The target is an IrrE N-terminal-like domain-containing protein.

Target sequence: MDLLKVGGMTYNVVIQEHFKAYDDDRNLWGYCDYEQQIIYIRESLSEQKKKQVLVHELTHAILHEVGYKEQDEELVSRFSIGLHQVLKDNPTLTFQS

Starting nanobody, numbered sequentially along the chain: QVQLQESGGGLVQAGGSLRLSCVASGRTSGLKAMVWFRQAPGKERKFVAAIEKGETNYAESVKGRFTISRDNAKNTVHLQMNSLKPEDTAVYYCHSFDLIKIKSYWGKGTQVTVSS

Predicted structure:
């Protein structure tokens, strides 16, 4: 599955070295564009770091799609680290029928 | 090891149609979704349309005018563009993301120019 389904919305994931249009100080390793529904991840990161950044940006997308107008970046960072570890430790946690 | 190649761009009058194609080659087994982006001069690359397992999604600006389709036997995705407007002028890029390898693959782009 290459597209991510979040709260009934579909997000694209793009690996890209430079975020030219996003000249801000947010997470330089990734960015979640809610309007375009794109998760960006920096190309130069290791595969392991890219996966952590993906979980981090996915956490942002989840919170946005369930209606949180403001998001605490420290909470997102800590939660996404914990979530990533849960997913790695529990590979059968998919709820597929 | 994946190559994407777009074709079908060109010059067309407003109201006209074009059909873009994107052919994937190489080790394509992990590529499930195909996405079209476009980039107008001096602007950011923007989402146009996506297809995965028959499910399609479109940017609001192209709904009802553009249709994405896929021919799995030929590893080809098409973008049928009808009722073209000058604001559709852009380089159109084919993209796919491999979730397992955490990699993006881009084509080189094909120019679409819509004259008024």
């Amino acid at each position: 599955m290459d597209l991510l389904k979040v709260g009934g919305m579909t997000y694209n994931v793009v690996i890209q070295e430079h975020f030219k249009a996003y000249d801000d100080d947010r997470n330089l390793w990734g960015y979640c564009d809610y309007e375009q529904q794109i998760i960006y991840i920096r190309e130069s990161l290791s595969e392991q770091k890219k996966k952590q950044v993906l979980v981090h940006e996915l956490t942002h997308a989840i919170l946005h799609e369930v209606g949180y107008k403001e998001q605490d970046e420290e909470l997102v960072s800590r939660f996404s680290i914990g979530l990533h570890q849960v997913l790695k430790d529990n590979p059968t946690l998919t709820f597929q029928s | 090891q994946v190559q994407l190649q777009e074709s079908g761009g060109g010059l067309v009058q407003a109201g006209g149609s074009l059909r873009l194609s994107c052919v994937a080659s190489g080790r394509t087994s992990g590529l499930k979704a195909m996405v079209w982006f476009r980039q107008a001069p001096g602007k950011e690359r923007k989402f146009v349309a996506a297809i995965e397992k028959g499910e399609t999604n479109y940017a609001e600006s192209v709904k009802g005018r553009f249709t994405i389709s896929r021919d799995n036997a030929k590893n080809t995705v098409h973008l049928q563009m009808n009722s073209l407007k000058p604001e559709d002028t852009a380089v159109y890029y084919c993209h796919s993301f491999d979730l397992i390898k955490i990699k993006s693959y881009w084509g080189k782009g094909t120019q679409v120019t819509v004259s008024s």

All structures and effects described here come from computational prediction, and none has been confirmed by experiment.

The first mutant combines N57->D in the nanobody's CDR2 with F97->G, L99->N and S104->L in CDR3, and is predicted to bind far worse than the starting design. Originally, F97 lies against the target's strand residues V13 and I15, while S104 hydrogen-bonds to the I15 backbone. The mutant cannot be placed reliably. Losing the aromatic ring could be costly, but four simultaneous changes leave the cause open.

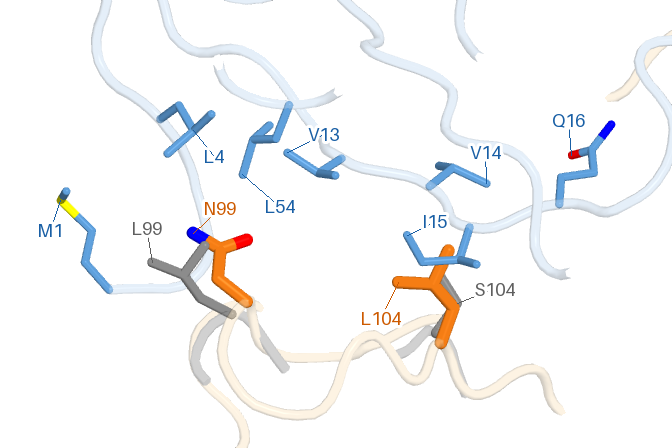
S104->L and L99->N are overlaid on the earlier pose near target M1, I15 and L54, with old side chains gray, new ones orange and target residues blue. The close-ups each come from a single predicted structure, whose polar contacts are dashed; only those that persist from model to model count as bonds in the text.

With L31->V and A33->I in CDR1, plus N57->Y and D98->N, the nanobody is expected to be a much weaker binder. Its L31 and D98 only graze target D2, whereas A33 sits against L3 and N57 against T10. No convincing complex emerges. Isoleucine may crowd the space alanine occupies, though that change is not isolated.

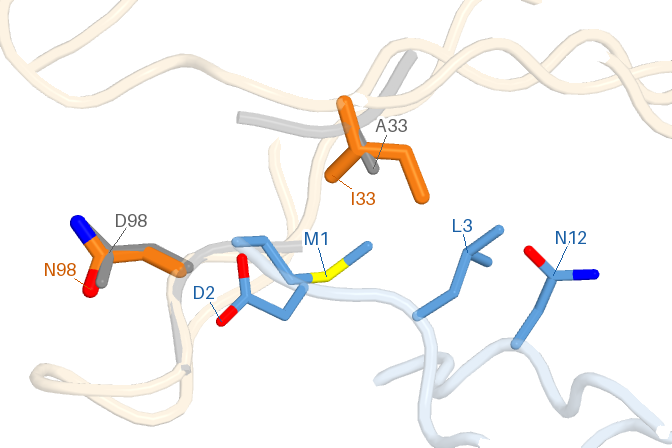
A33->I and D98->N are shown with target M1, D2, L3 and N12.

Making E52->F and E55->Y in CDR2 is predicted to diminish binding sharply. In the incumbent, still the starting design, E52 hydrogen-bonds to the backbone of target D2 and L3, and E55 forms a salt bridge with K5. Aromatic rings cannot reproduce these carboxylate interactions, which may explain why the binding mode becomes uncertain.

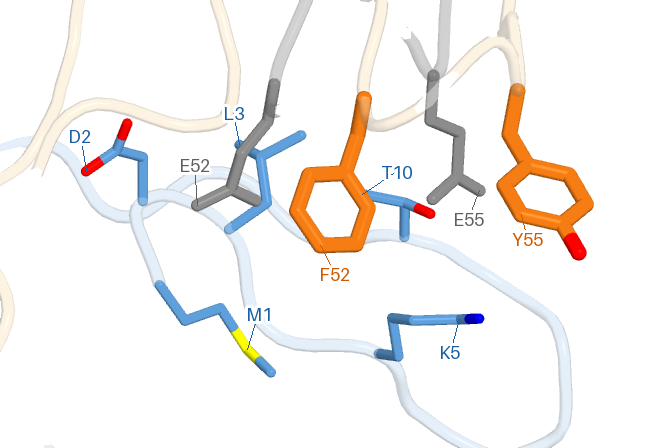
E52->F and E55->Y appear beside target D2, L3 and K5.

The pair E52->H and S104->E is also predicted to bind far worse. Histidine removes a negative charge close to target D2, but it disturbs the backbone hydrogen bonding there, while glutamate brings a charge toward the hydrophobic I15. With no dependable pose, either could be responsible.

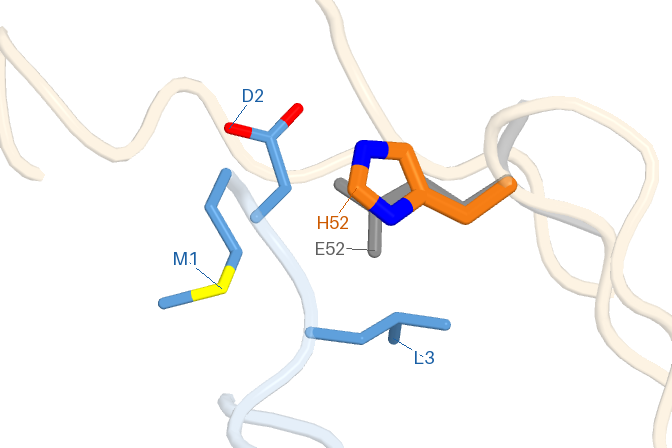
E52->H is laid onto the earlier pose beside target M1, D2 and L3.

A mutant carrying E55->R, N57->A, F97->D and K103->A is expected to be a far weaker binder. Arginine turns the salt-bridge partner of target K5 into a like charge, and aspartate replaces the ring resting on V13 and I15. Both look unfavorable, although the placement is too uncertain to say more.

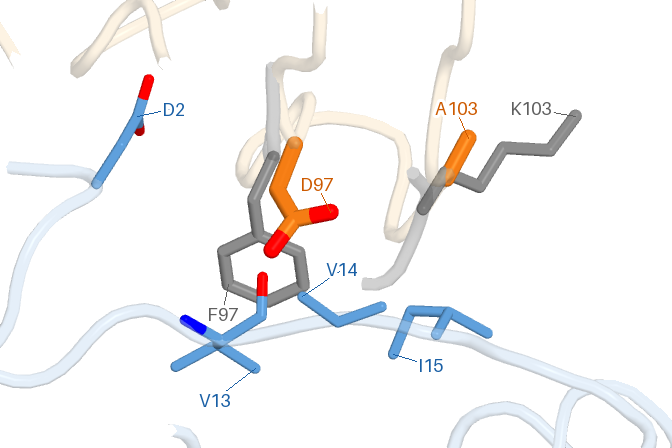
F97->D and K103->A are superimposed on the earlier pose near target V13, V14 and I15.

On its own, S104->N in CDR3 is predicted to boost binding. Like serine, asparagine lies against target I15 and hydrogen-bonds to its backbone, and the nanobody's framework F37 now also reaches N12. A slightly longer, neutral polar side chain may fit this strand better, though the local contacts hardly differ. This mutant becomes the incumbent.

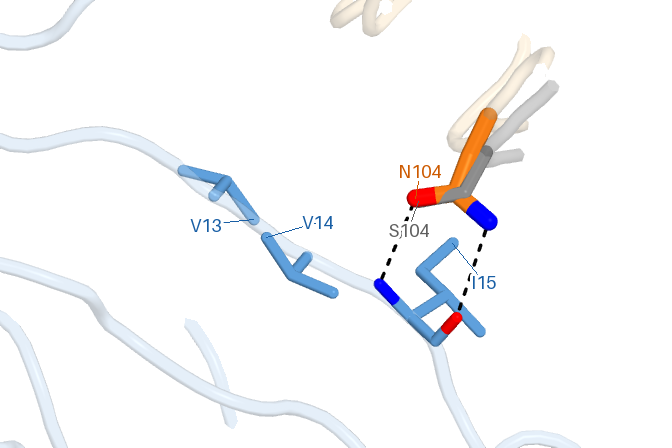
S104->N is shown against target V13, V14 and I15.

Adding E52->I, N57->S, D98->Y and K101->H gives a mutant predicted to bind far worse. In the incumbent, E52 contacts target L3 and N57 contacts T10, while D98 and K101 are peripheral. No clear pose survives. Replacing E52 again accompanies a large loss, but again alongside other changes.

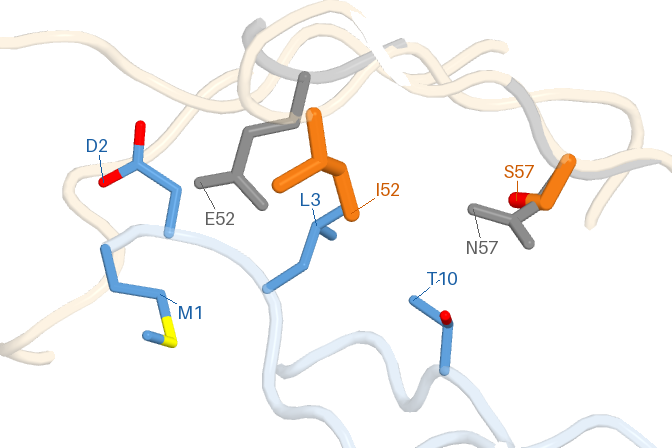
E52->I and N57->S are overlaid on the earlier pose by target D2, L3 and T10.

The single CDR3 change L99->F is predicted to diminish binding greatly. Leucine only brushes target M1, D2 and L54, whereas phenylalanine presses against all three, as well as L4 and V13. The extra contacts do not explain the loss. Perhaps the ring is too bulky to sit comfortably beside the target's N-terminus.

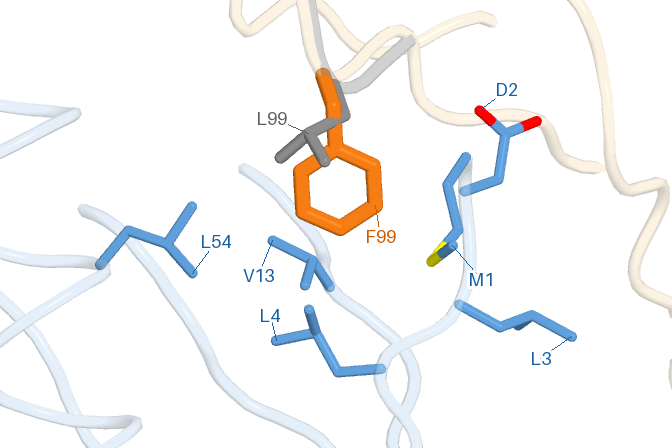
L99->F is drawn among target M1, D2, L4, V13 and L54.

A33->R alone yields what is expected to be a much weaker binder. The incumbent's alanine tucks against target D2 and L3, and with arginine the complex is no longer well defined. Despite the nearby acid, this site probably lacks room for a long, charged side chain, which also fits the earlier isoleucine mutant.

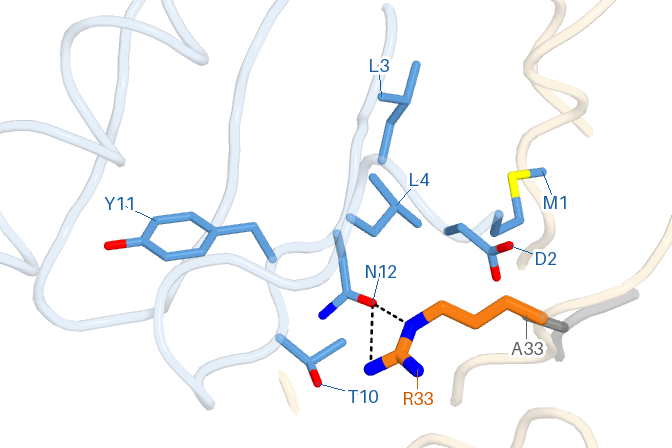
A33->R is shown with target D2, L3, T10 and N12.

Together, N57->Y and D98->S are predicted to improve on the incumbent's binding. Tyrosine keeps the contact with target T10 and extends to L3, while serine sits loosely by M1 and D2. Added hydrophobic contact could help, as could removing an acid near D2, and the two cannot be separated. Both changes carry forward. Since tyrosine also appeared in the second mutant, that loss probably involved its companions.

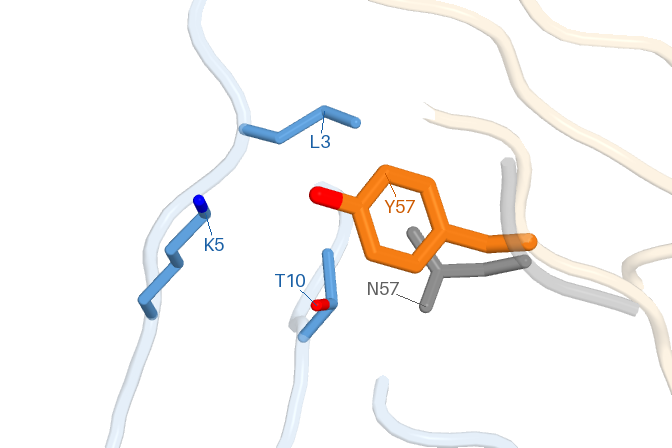
N57->Y appears beside target L3, K5 and T10.

The combination L31->P, K32->R, Y57->E and S98->L is predicted to bind far worse. It removes the tyrosine ring from target L3 and T10 and alters three residues that lightly touch the N-terminus. Proline might also reshape CDR1, but without a trustworthy pose no single cause stands out.

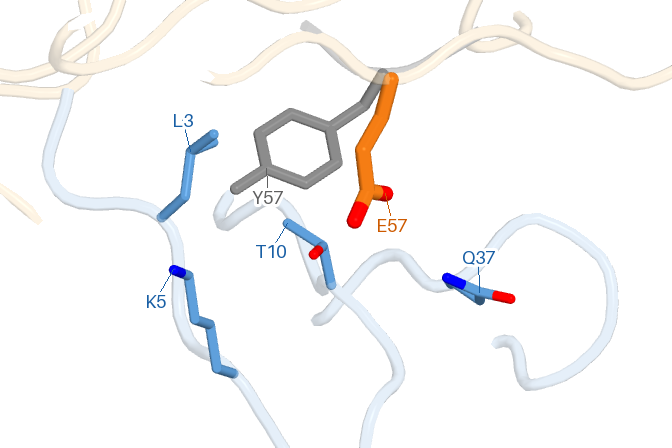
Y57->E is laid onto the earlier pose near target L3, K5, T10 and Q37.

Tested by itself, L99->N is expected to make a far weaker binder. The incumbent's leucine rests against target D2, and the asparagine mutant finds no settled position. Taken with the phenylalanine result, this suggests that both size and aliphatic character matter here. The same change may have contributed to the first mutant's loss.

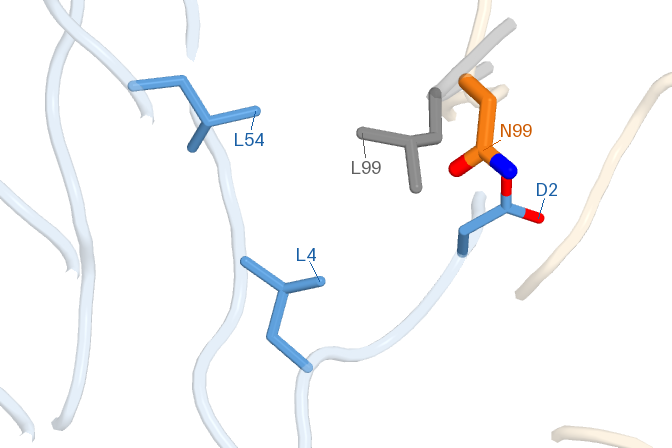
L99->N is superimposed on the earlier pose with target D2, L4 and L54.

I102->M in CDR3 is predicted to leave binding about the same. Isoleucine lies along target helix residues E47, K50 and K51, and the longer methionine reaches L54 too. Elsewhere, the nanobody's V35 picks up N12 and its E52 picks up M1. These additions bring no clear benefit, so the incumbent stays.

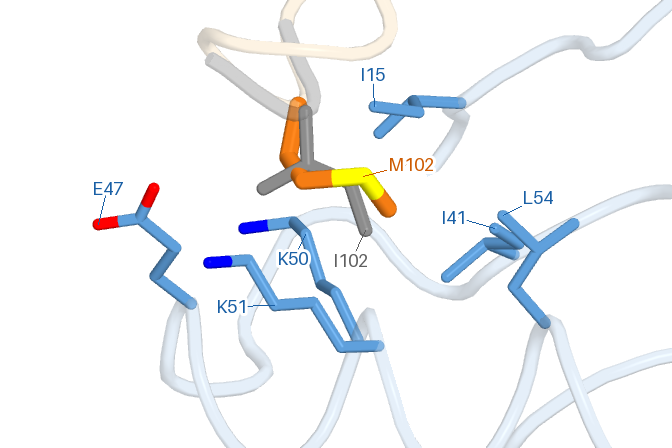
I102->M is shown against target E47, K50, K51 and L54.

A mutant with G30->E, Y57->D, I100->E and I102->M is expected to be a stronger binder. Methionine again reaches target L54, and aspartate keeps T10 but gives up L3. The new E30 and E100 merely skim D2 and E47, respectively. Since methionine alone made little difference, the acids presumably contribute, perhaps through longer-range attraction to target lysines, but the contacts do not show how. All four changes enter the incumbent.

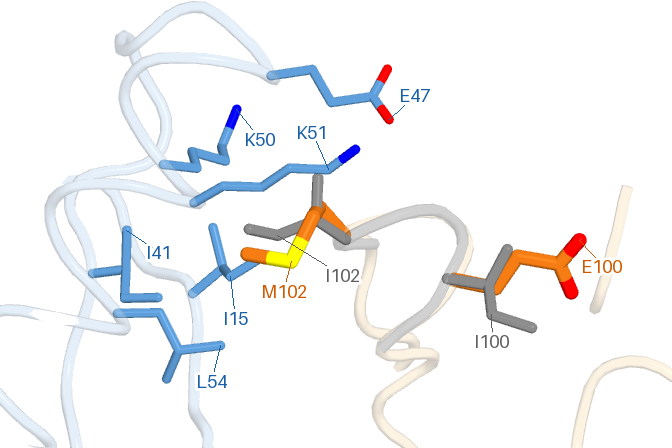
I102->M and I100->E are drawn with target E47, K50, K51 and L54.

D57->K with F97->L is predicted to bind worse. Lysine gains hydrogen bonds to target N12 and to the backbone of T10, Q36 and Q37. Leucine keeps V13 and I15 and adds a main-chain hydrogen bond with M1. However, the nanobody's framework K46 and W106 lose their contacts with Q36 and V14, and its L99 loses a backbone hydrogen bond to D2. The interface seems to shift, with the new bonds failing to compensate.

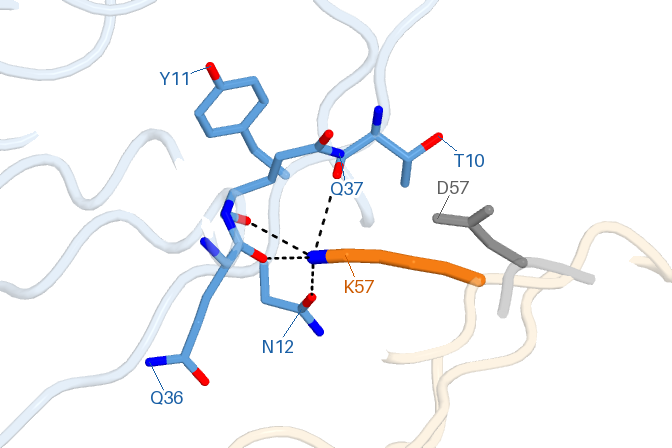
D57->K is shown near target T10, N12, Q36 and Q37.

Introducing E30->K, S98->K, M102->W and N104->T is predicted to diminish binding severely. Tryptophan may be too large for methionine's place on the target helix, threonine may fit I15 less well than asparagine, and the lysines add positive charge. The pose is unreliable, so these remain possibilities.

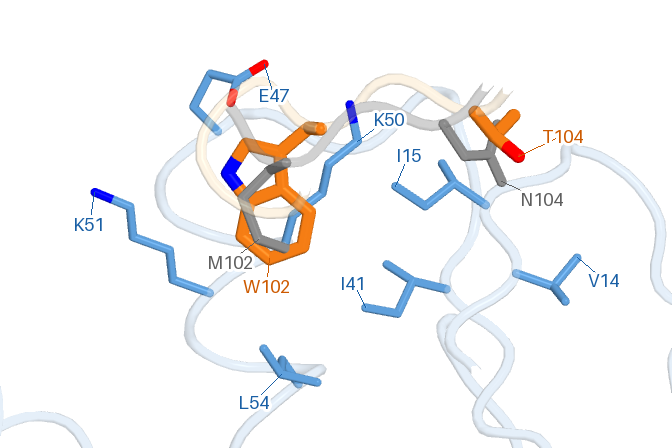
M102->W and N104->T are overlaid on the earlier pose near target I15, K50, K51 and L54.

The best design overall carries G30->E, N57->D, D98->S, I100->E, I102->M and S104->N. It has a confidently modelled interface and is predicted to bind far better than the starting nanobody.

Final sequence: QVQLQESGGGLVQAGGSLRLSCVASGRTSELKAMVWFRQAPGKERKFVAAIEKGETDYAESVKGRFTISRDNAKNTVHLQMNSLKPEDTAVYYCHSFSLEKMKNYWGKGTQVTVSS

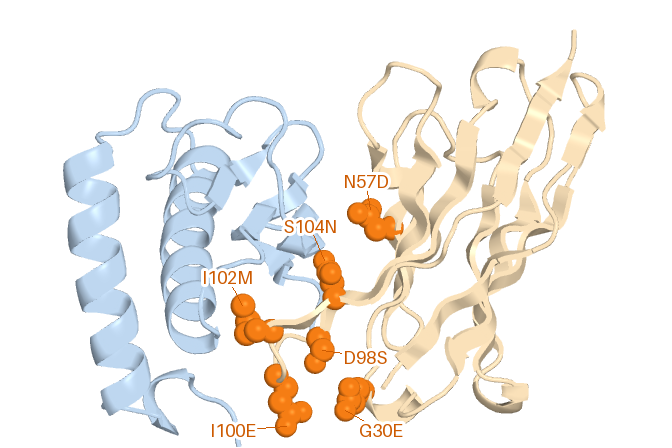
The final complex has the target in pale blue and the nanobody in pale orange, with changed side chains as orange spheres.

For this target, the predictions favor hydrophobic cover over the strands, supplied by the nanobody's F97 on V13 and I15, F37 on V14 and I38, F47 on N12, and W106 on V14. Beside these, a small neutral polar residue at binder position 104, best asparagine among those tried, hydrogen-bonds to the I15 backbone. Around the target's N-terminus, they favor a small residue at binder position 33 and leucine at 99. They also support keeping E52 against the D2 and L3 backbone and E55 paired with K5, although neither was changed alone. The target helix accepts isoleucine or methionine at binder position 102, and T10 accommodates asparagine, tyrosine or aspartate at 57.

The clearest things to avoid are arginine at 33 and phenylalanine or asparagine at 99. Added positive charge never features in an improved mutant, and extra contacts alone do not reliably signal better predicted binding.